The target was the RWD domain of the human GATOR2 complex protein WDR59.

Target sequence: QEFSLINVQIRNVNVEMDAADRSCTVSVHCSNHRVKMLVKFPAQYPNNAAPSFQFINPTTITSTMKAKLLKILKDTALQKVKRGQSCLEPCLRQLVSCLESF

Starting minibinder: DNLYMLLVLLDAMIGVFERMRRVARSYRRRREEAKGDPEEQERLEREYRERMAILRRERRELERAFRELEERDREESQ

In silico complex, binder last:
């Protein structure tokens, strides 16, 4: 039987992955900010195919900050997947870093 | 460190499931193309089971690595 759900907590980051659905939900709790993000991976990932990023409730950051973060994450993902490289680590590192800066 | 390793393991798990999907899709197509040829269908099924067994072993190893990492992180936080 295929087990499709992974739930791991490392420090202030929780990742819940449904590998069968090609998705993961990332939750980050920083001092004054809480975000939840849905990440979906296309079948070709990481080969010239970036994941999509979508903030979902609950989220404490403004719409302006969401838009800025989404652009940063998309640009970072594109740089990696154009080389056929995985992007999850640098993207989530940027997410956490930006949230800590707010 | 522990967050870095988490993200590396997540990327690896995504890769394992993508390979499992490719193996399954290839098997379904080839099995249908071999309709009416039971010897070829049996060969394809054996190949499928062998490939999936390797990938399932890789998945179990990654699942163990997730548990070990989470335990290490919990101990370091105390």
């Amino acid at each position: 039987q295929e087990f499709s759900l992974i739930n791991v907590q490392i420090r202030n980051v929780n990742v819940e992955m449904d590998a069968a659905d090609r998705s993961c939900t990332v939750s980050v709790h920083c001092s004054n900010h809480r975000v939840k993000m849905l990440v979906k991976f296309p079948a070709q990932y990481p080969n010239n195919a970036a994941p999509s990023f979508q903030f979902i409730n609950p989220t404490t950051i403004t719409s302006t900050m969401k838009a800025k973060l989404l652009k940063i994450l998309k640009d970072t993902a594109l740089q990696k997947v154009k080389r056929g490289q995985s992007c999850l680590e640098p993207c989530l590192r940027q997410l956490v870093s930006c949230l800590e800066s707010f | 460190d522990n967050l870095y390793m988490l993200l590396v393991l997540l990327d690896a798990m995504i890769g394992v499931f993508e390979r499992m999907r490719r193996v399954a899709r290839s098997y379904r197509r080839r099995r249908e193309e071999a309709k009416g040829d039971p010897e070829e269908q049996e060969r394809l099924e054996r190949e499928y089971r062998e490939r999936m067994a390797i990938l399932r072993r890789e998945r179990r190893e990654l699942e163990r690595a997730f548990r070990e990492l989470e335990e290490r992180d919990r101990e370091e936080s105390q």

Every structure and binding outcome here came from computational prediction rather than measurement.

Mutant 1 carried L7F in the binder's first helix, where leucine had rested against target E89 and L92. The modelled interface improved greatly, and this became the incumbent. F7 kept both contacts and also reached target V13, so the larger ring probably filled a hydrophobic space that leucine left partly empty.

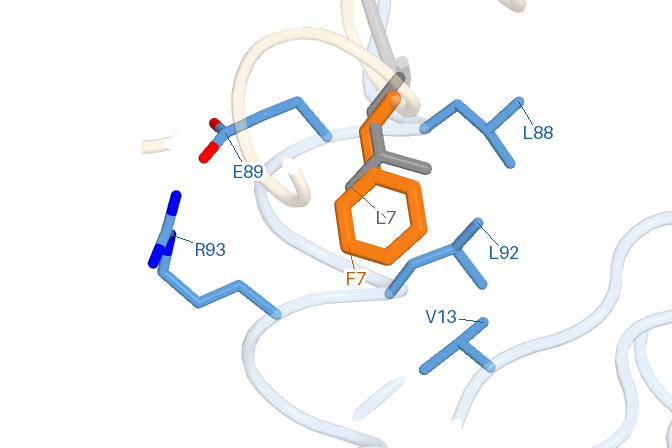
L7F beside target V13, E89 and L92, with the old side chain gray, the new one orange and target residues blue. Dashes in these pictures mark polar contacts in a single prediction; some don't hold up in repeat predictions, and the text doesn't count them.

Mutant 2 combined Y4F, F7L and I54E. Y4 had touched target E89 and R93, F7 had touched target V13, E89 and L92, and I54, in the second helix, had no stable target contact. This was a far poorer predicted binder and was dropped. F4 kept the tyrosine's partners, while L7 lost target V13. Given mutant 1, the reversion was the likeliest cause.

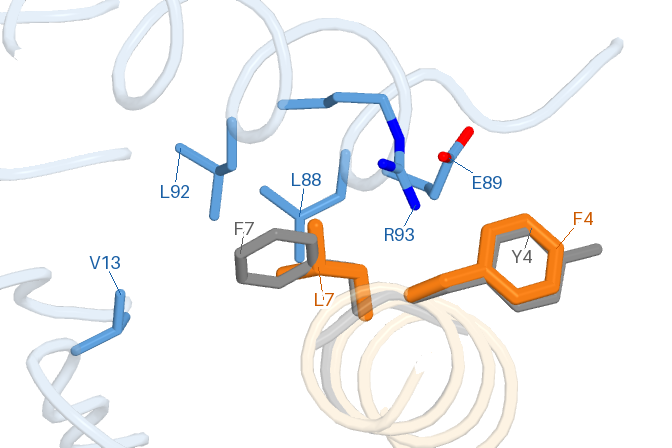
F7L and Y4F near target V13, E89, L92 and R93.

Mutant 3 made Y4W alone, enlarging the ring that lay against target E89 and R93. Predicted binding was about the same, and the incumbent stayed. W4 touched only target R93, suggesting that this position's contact with target E89 was dispensable.

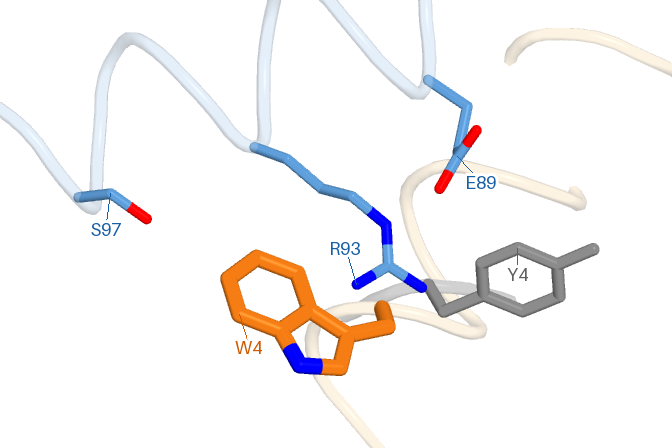
Y4W with target E89, R93 and S97.

Mutant 4 carried D1S, Y4D and E70Q. D1 had formed salt bridges with target R11 and R93, Y4 had touched target E89 and R93, and E70 had met target V8 and the Q9 backbone. The modelled interface held level, and nothing was carried forward. S1 lost both bridges and Q70 lost the backbone hydrogen bond, but D4 paired with target R93. Gains and losses may have cancelled.

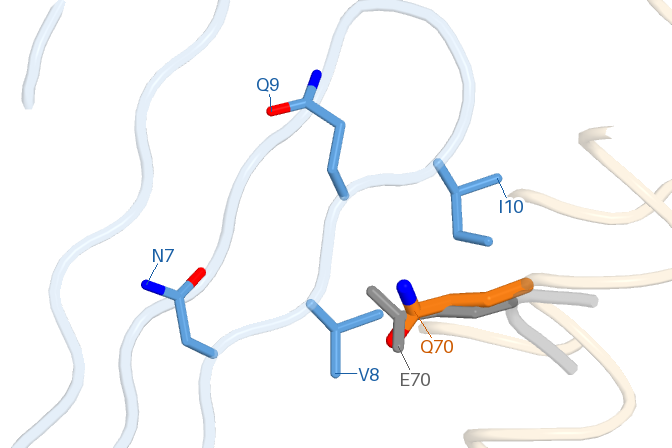
E70Q beside target V8, Q9 and I10.

Mutant 5 introduced N2W at the start of the first helix, where asparagine had grazed target I10. The modelled interface deteriorated. W2 leaned on target R11, while binder L3 lost target I10 and binder L10 lost target M17. Accommodating the bulky ring may have shifted the helix.

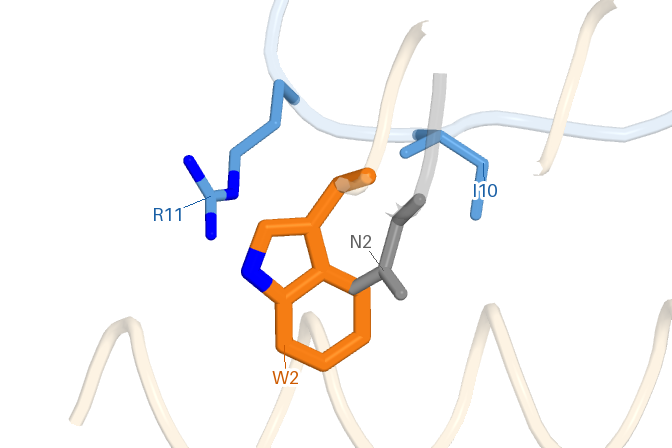
N2W near target I10 and R11.

Mutant 6, L69V, shortened a second-helix side chain that had sat against target I10. It was a poorer predicted binder. Valine scarcely reached that isoleucine, so leucine's extra length probably helped close the hydrophobic contact.

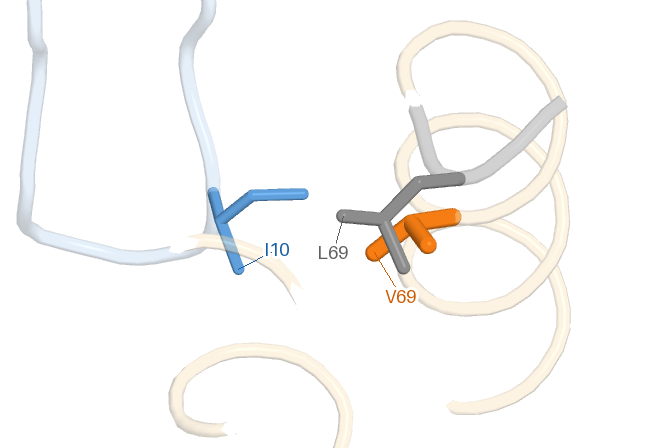
L69V opposite target I10.

Mutant 7 combined D1Q, F7V and M20N. D1 had paired with target R11 and R93, F7 had covered target V13, E89 and L92, and M20 had brushed target E2. The modelled interface deteriorated. Q1 and N20 made no lasting contacts, and V7 touched only target L88 and E89. Both the missing ring and the lost charge were plausible causes.

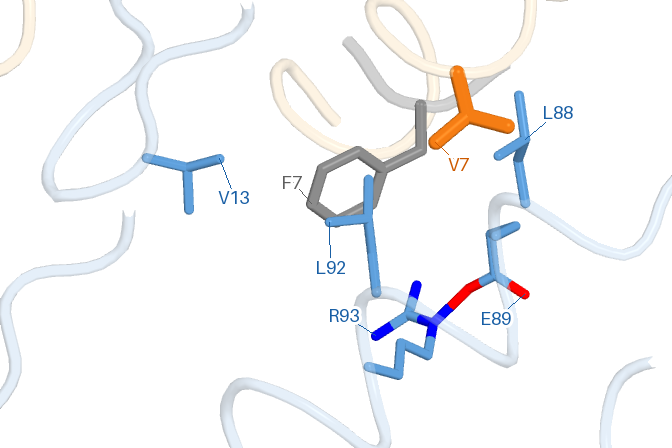
F7V among target V13, L88, E89 and L92.

Mutant 8 replaced three arginines through R21N, R56I and R59W. R21 had hydrogen-bonded to the backbone of target A19 and A20, while R56 and R59 had formed salt bridges with target E2. The result was a poorer predicted binder. N21 lost contact, I56 met target F3, and W59 met target F3 and I6. The new hydrophobic packing apparently did not repay the lost polar bonds.

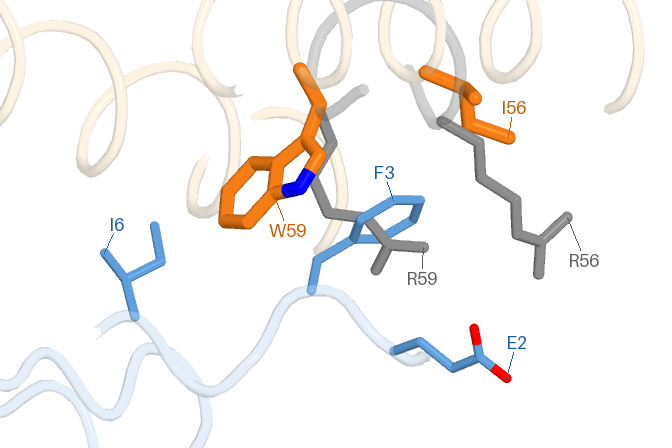
R59W and R56I with target E2, F3 and I6.

Mutant 9 carried V8G, I14W and E45R. Binder V8 had touched target E89, I14 had lain against target M17, F41 and Y45, and E45 had no regular target partner. The modelled interface improved, and all three mutations entered the incumbent. W14 retained the isoleucine's partners and added target A19 and R22, while G8 hardly touched the target and R45 stayed clear. The broader ring was a plausible source of the gain, though it was not tested alone.

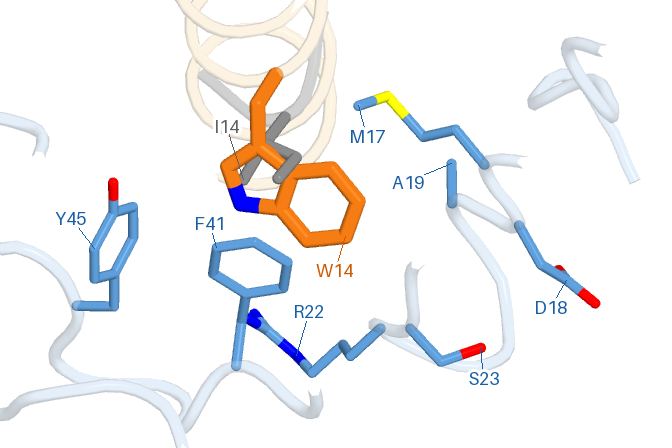
I14W among target M17, A19, R22, F41 and Y45.

Mutant 10 made E61A at a second-helix position with no persistent target contact. Predicted binding was essentially unchanged, and the incumbent stood. Alanine made no contact either, as expected for a site outside the interface.

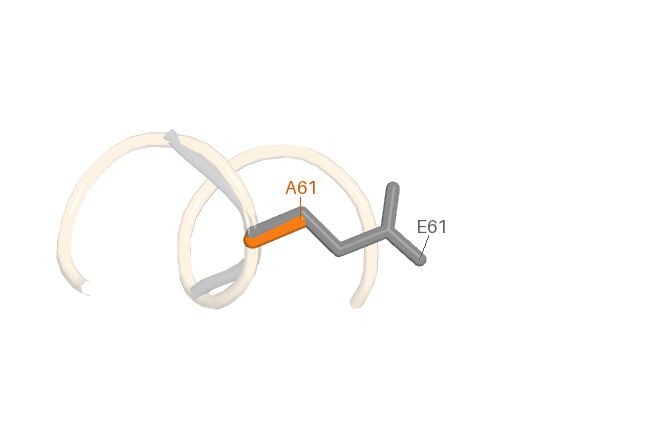
E61A, with no target residue near enough to draw.

Mutant 11 tested L3T, where leucine had contacted target I10, R11, V13 and V96. It was neither a better nor a poorer predicted binder, and was not kept. T3 only skimmed target I10, R11 and V13. Despite its many neighbours, the leucine near the helix end apparently contributed little.

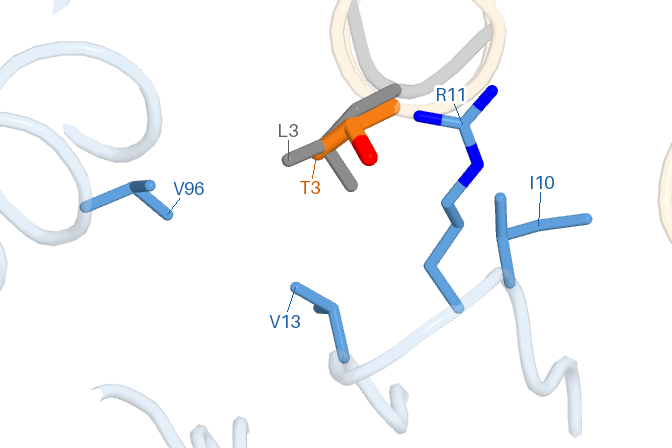
L3T near target I10, R11, V13 and V96.

Mutant 12 combined F17V, M52H and R59S. F17 had covered target I6, M17 and A19, M52 had grazed target E2, and R59 had hydrogen-bonded to target S4 and the E2 backbone. The modelled interface deteriorated. V17 exchanged target I6 for F3, and neither H52 nor S59 held the target. The smaller side chain at 17, the missing hydrogen bonds or both could have been responsible.

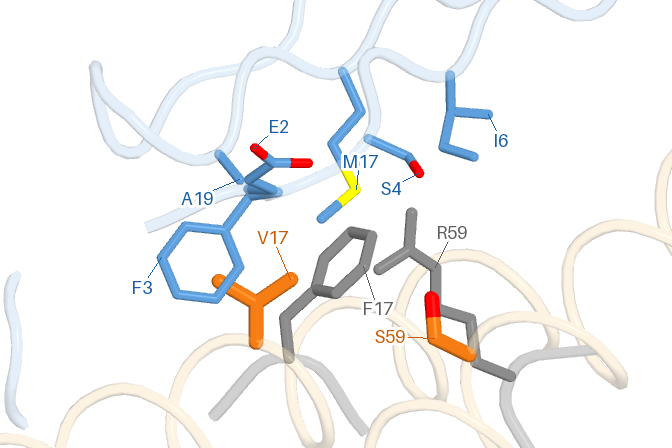
F17V and R59S with target E2, F3, S4, I6, M17 and A19.

Mutant 13, F7W, enlarged the ring that by then touched target E89, L92, R93 and V96. A poorer predicted binder resulted. W7 kept those partners and added target V13, but binder D11 lost its hydrogen bond to the target L88 backbone. With leucine also inferior here, phenylalanine seemed to fill the space without displacing its neighbours.

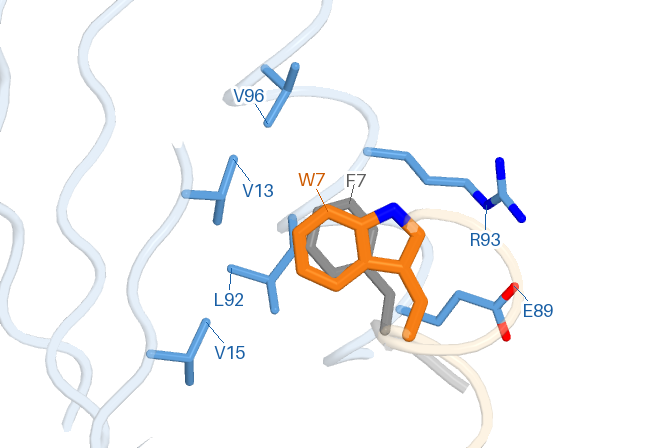
F7W among target V13, E89, L92, R93 and V96.

Mutant 14 carried Y4D, W14R and K35R. Y4 had touched target R93, W14 had spanned target M17, A19, R22, F41 and Y45, and loop residue K35 had no stable target contact. The modelled interface deteriorated sharply. D4 formed a salt bridge with target R93, while R14 lost target A19 and R22. A positive charge near target R22 may have been unfavorable, although Y4D could have shared the blame.

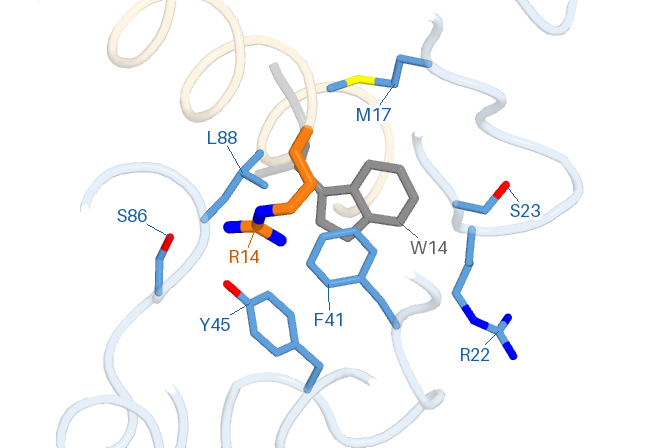
W14R beside target M17, R22, F41 and Y45.

Mutant 15 changed the first helix with G8N, M13Y and M20L. M13 had rested on target I6, while G8 and M20 had only brushed target E89 and F3, respectively. Predicted binding stayed about level, leaving the incumbent in place. Y13 added contact with target A19 and a hydrogen bond to target S4, but these brought no evident net benefit.

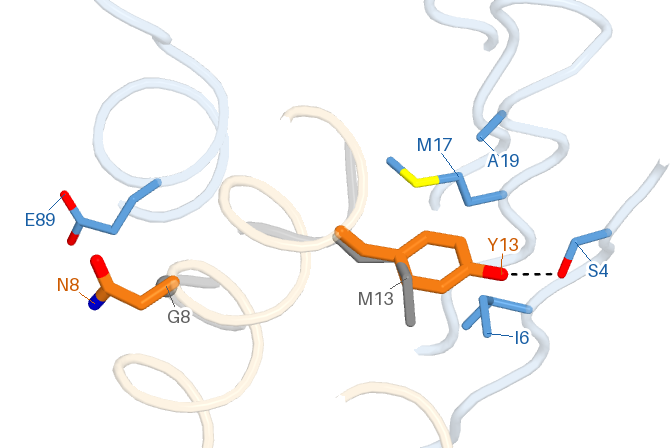
M13Y and G8N with target S4, I6, A19 and E89.

Mutant 16 combined W14E, R59F and E70N. W14 had covered the patch around target M17, R22 and F41, R59 had bonded to target E2 and S4, and E70 had touched target V8, I10 and the Q9 backbone. This was a better predicted binder and became the incumbent. E14 kept only target M17 and F41, F59 lay against target I6, and N70 retained the backbone bond. Binder F7 and L10 both gained target I10, and L10 also gained target V8. The helices may have settled more closely onto the target's strand, with glutamate tolerated near target R22, but no single mutation could be credited.

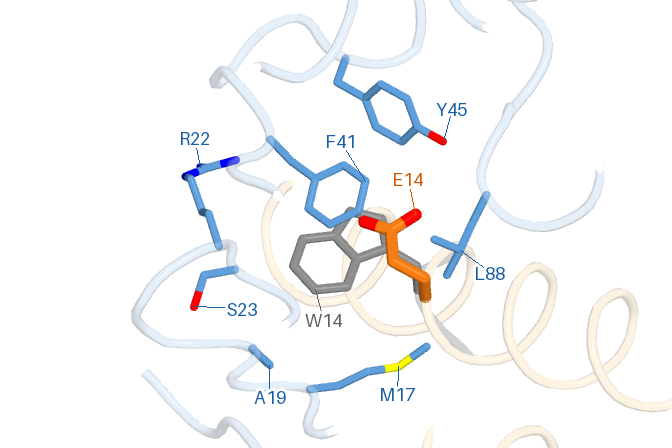
W14E near target M17, A19, R22, F41 and Y45.

Mutant 17 tested Y4D alone, replacing a tyrosine that leaned on target R93. The modelled interface deteriorated. D4 formed a salt bridge with that arginine but also sat close to the negative target E89, and binder L10 lost target V8 and I10. Repulsion may have outweighed the bridge. Since mutant 4 had tolerated Y4D, the cost seemed to depend on the surrounding sequence.

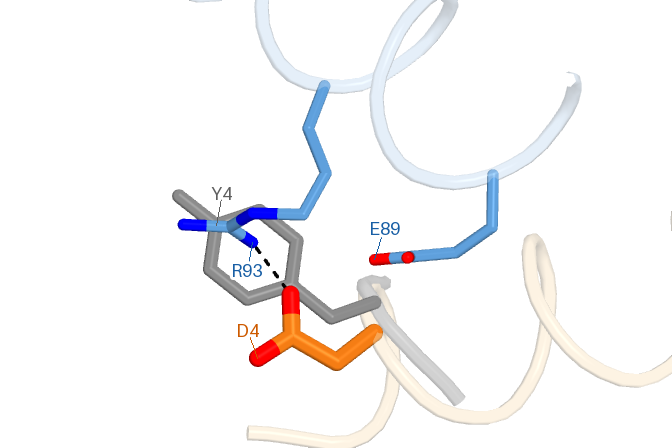
Y4D with target E89 and R93.

Mutant 18 carried L3T, E14W and N70E. L3 had touched target R11, E14 had touched target M17 and F41, and N70 had bonded to the target Q9 backbone. It was a far poorer predicted binder. It could not be placed reliably on the target, so contacts offered no explanation. Its sequence differed from mutant 11 only by R59F, suggesting that F59 worked only in suitable company.

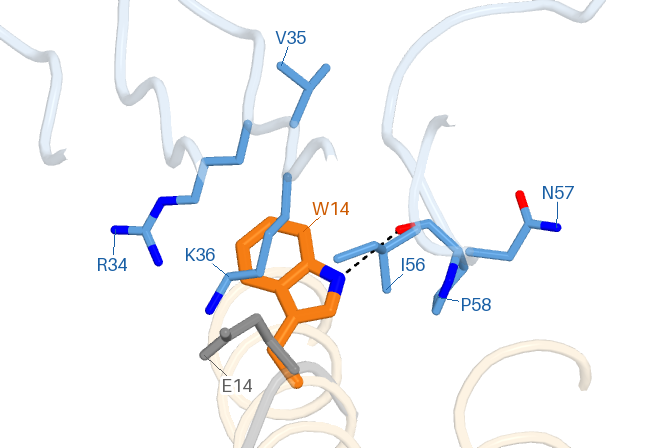
E14W, with the old binder laid onto the new pose, near target R34, K36, I56 and P58.

The best design was mutant 16, a far better predicted binder than the start, with a confidently modelled interface. It carried L7F, V8G, I14E, E45R, R59F and E70N.

Final sequence: DNLYMLFGLLDAMEGVFERMRRVARSYRRRREEAKGDPEEQERLRREYRERMAILRREFRELERAFRELNERDREESQ

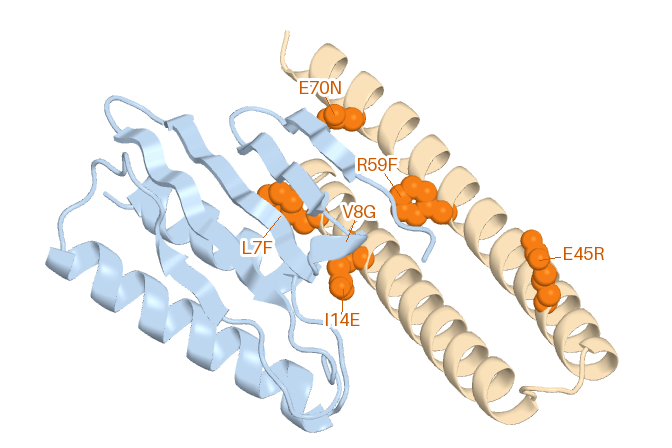
The final complex, with the target pale blue, the binder pale orange and side chains that differ from the start as orange spheres.

Overall, the predictions favored a hydrophobic binder face edged with polar bonds. The clearest preference was phenylalanine at position 7, between the target's strand residues I10 and V13 and its helix around L92. Binder L6, L10, F17 and F66 continued that face over target I6, V8, I10, V15 and M17, and leucine was preferred to valine at 69. Around it, binder D11 bonded to the target L88 and E89 backbone, R21 to the target A19 backbone and N70 to the target Q9 backbone. Binder E18, R56 and D73 paired with target R22, E2 and R11, respectively, though none of these polar residues was tested alone.

Binder positions 14, 59 and 70 were best treated as a set, favoring glutamate, phenylalanine and asparagine together, while positions 3 and 61 tolerated the single changes tried. The predictions disfavored a smaller or larger residue at 7, tryptophan at 2 and, in the final design, aspartate in place of the aromatic ring at 4. On the weaker evidence of combined mutations, they also argued against arginine at 14, valine at 17 and removing the arginines at 21, 56 and 59 together.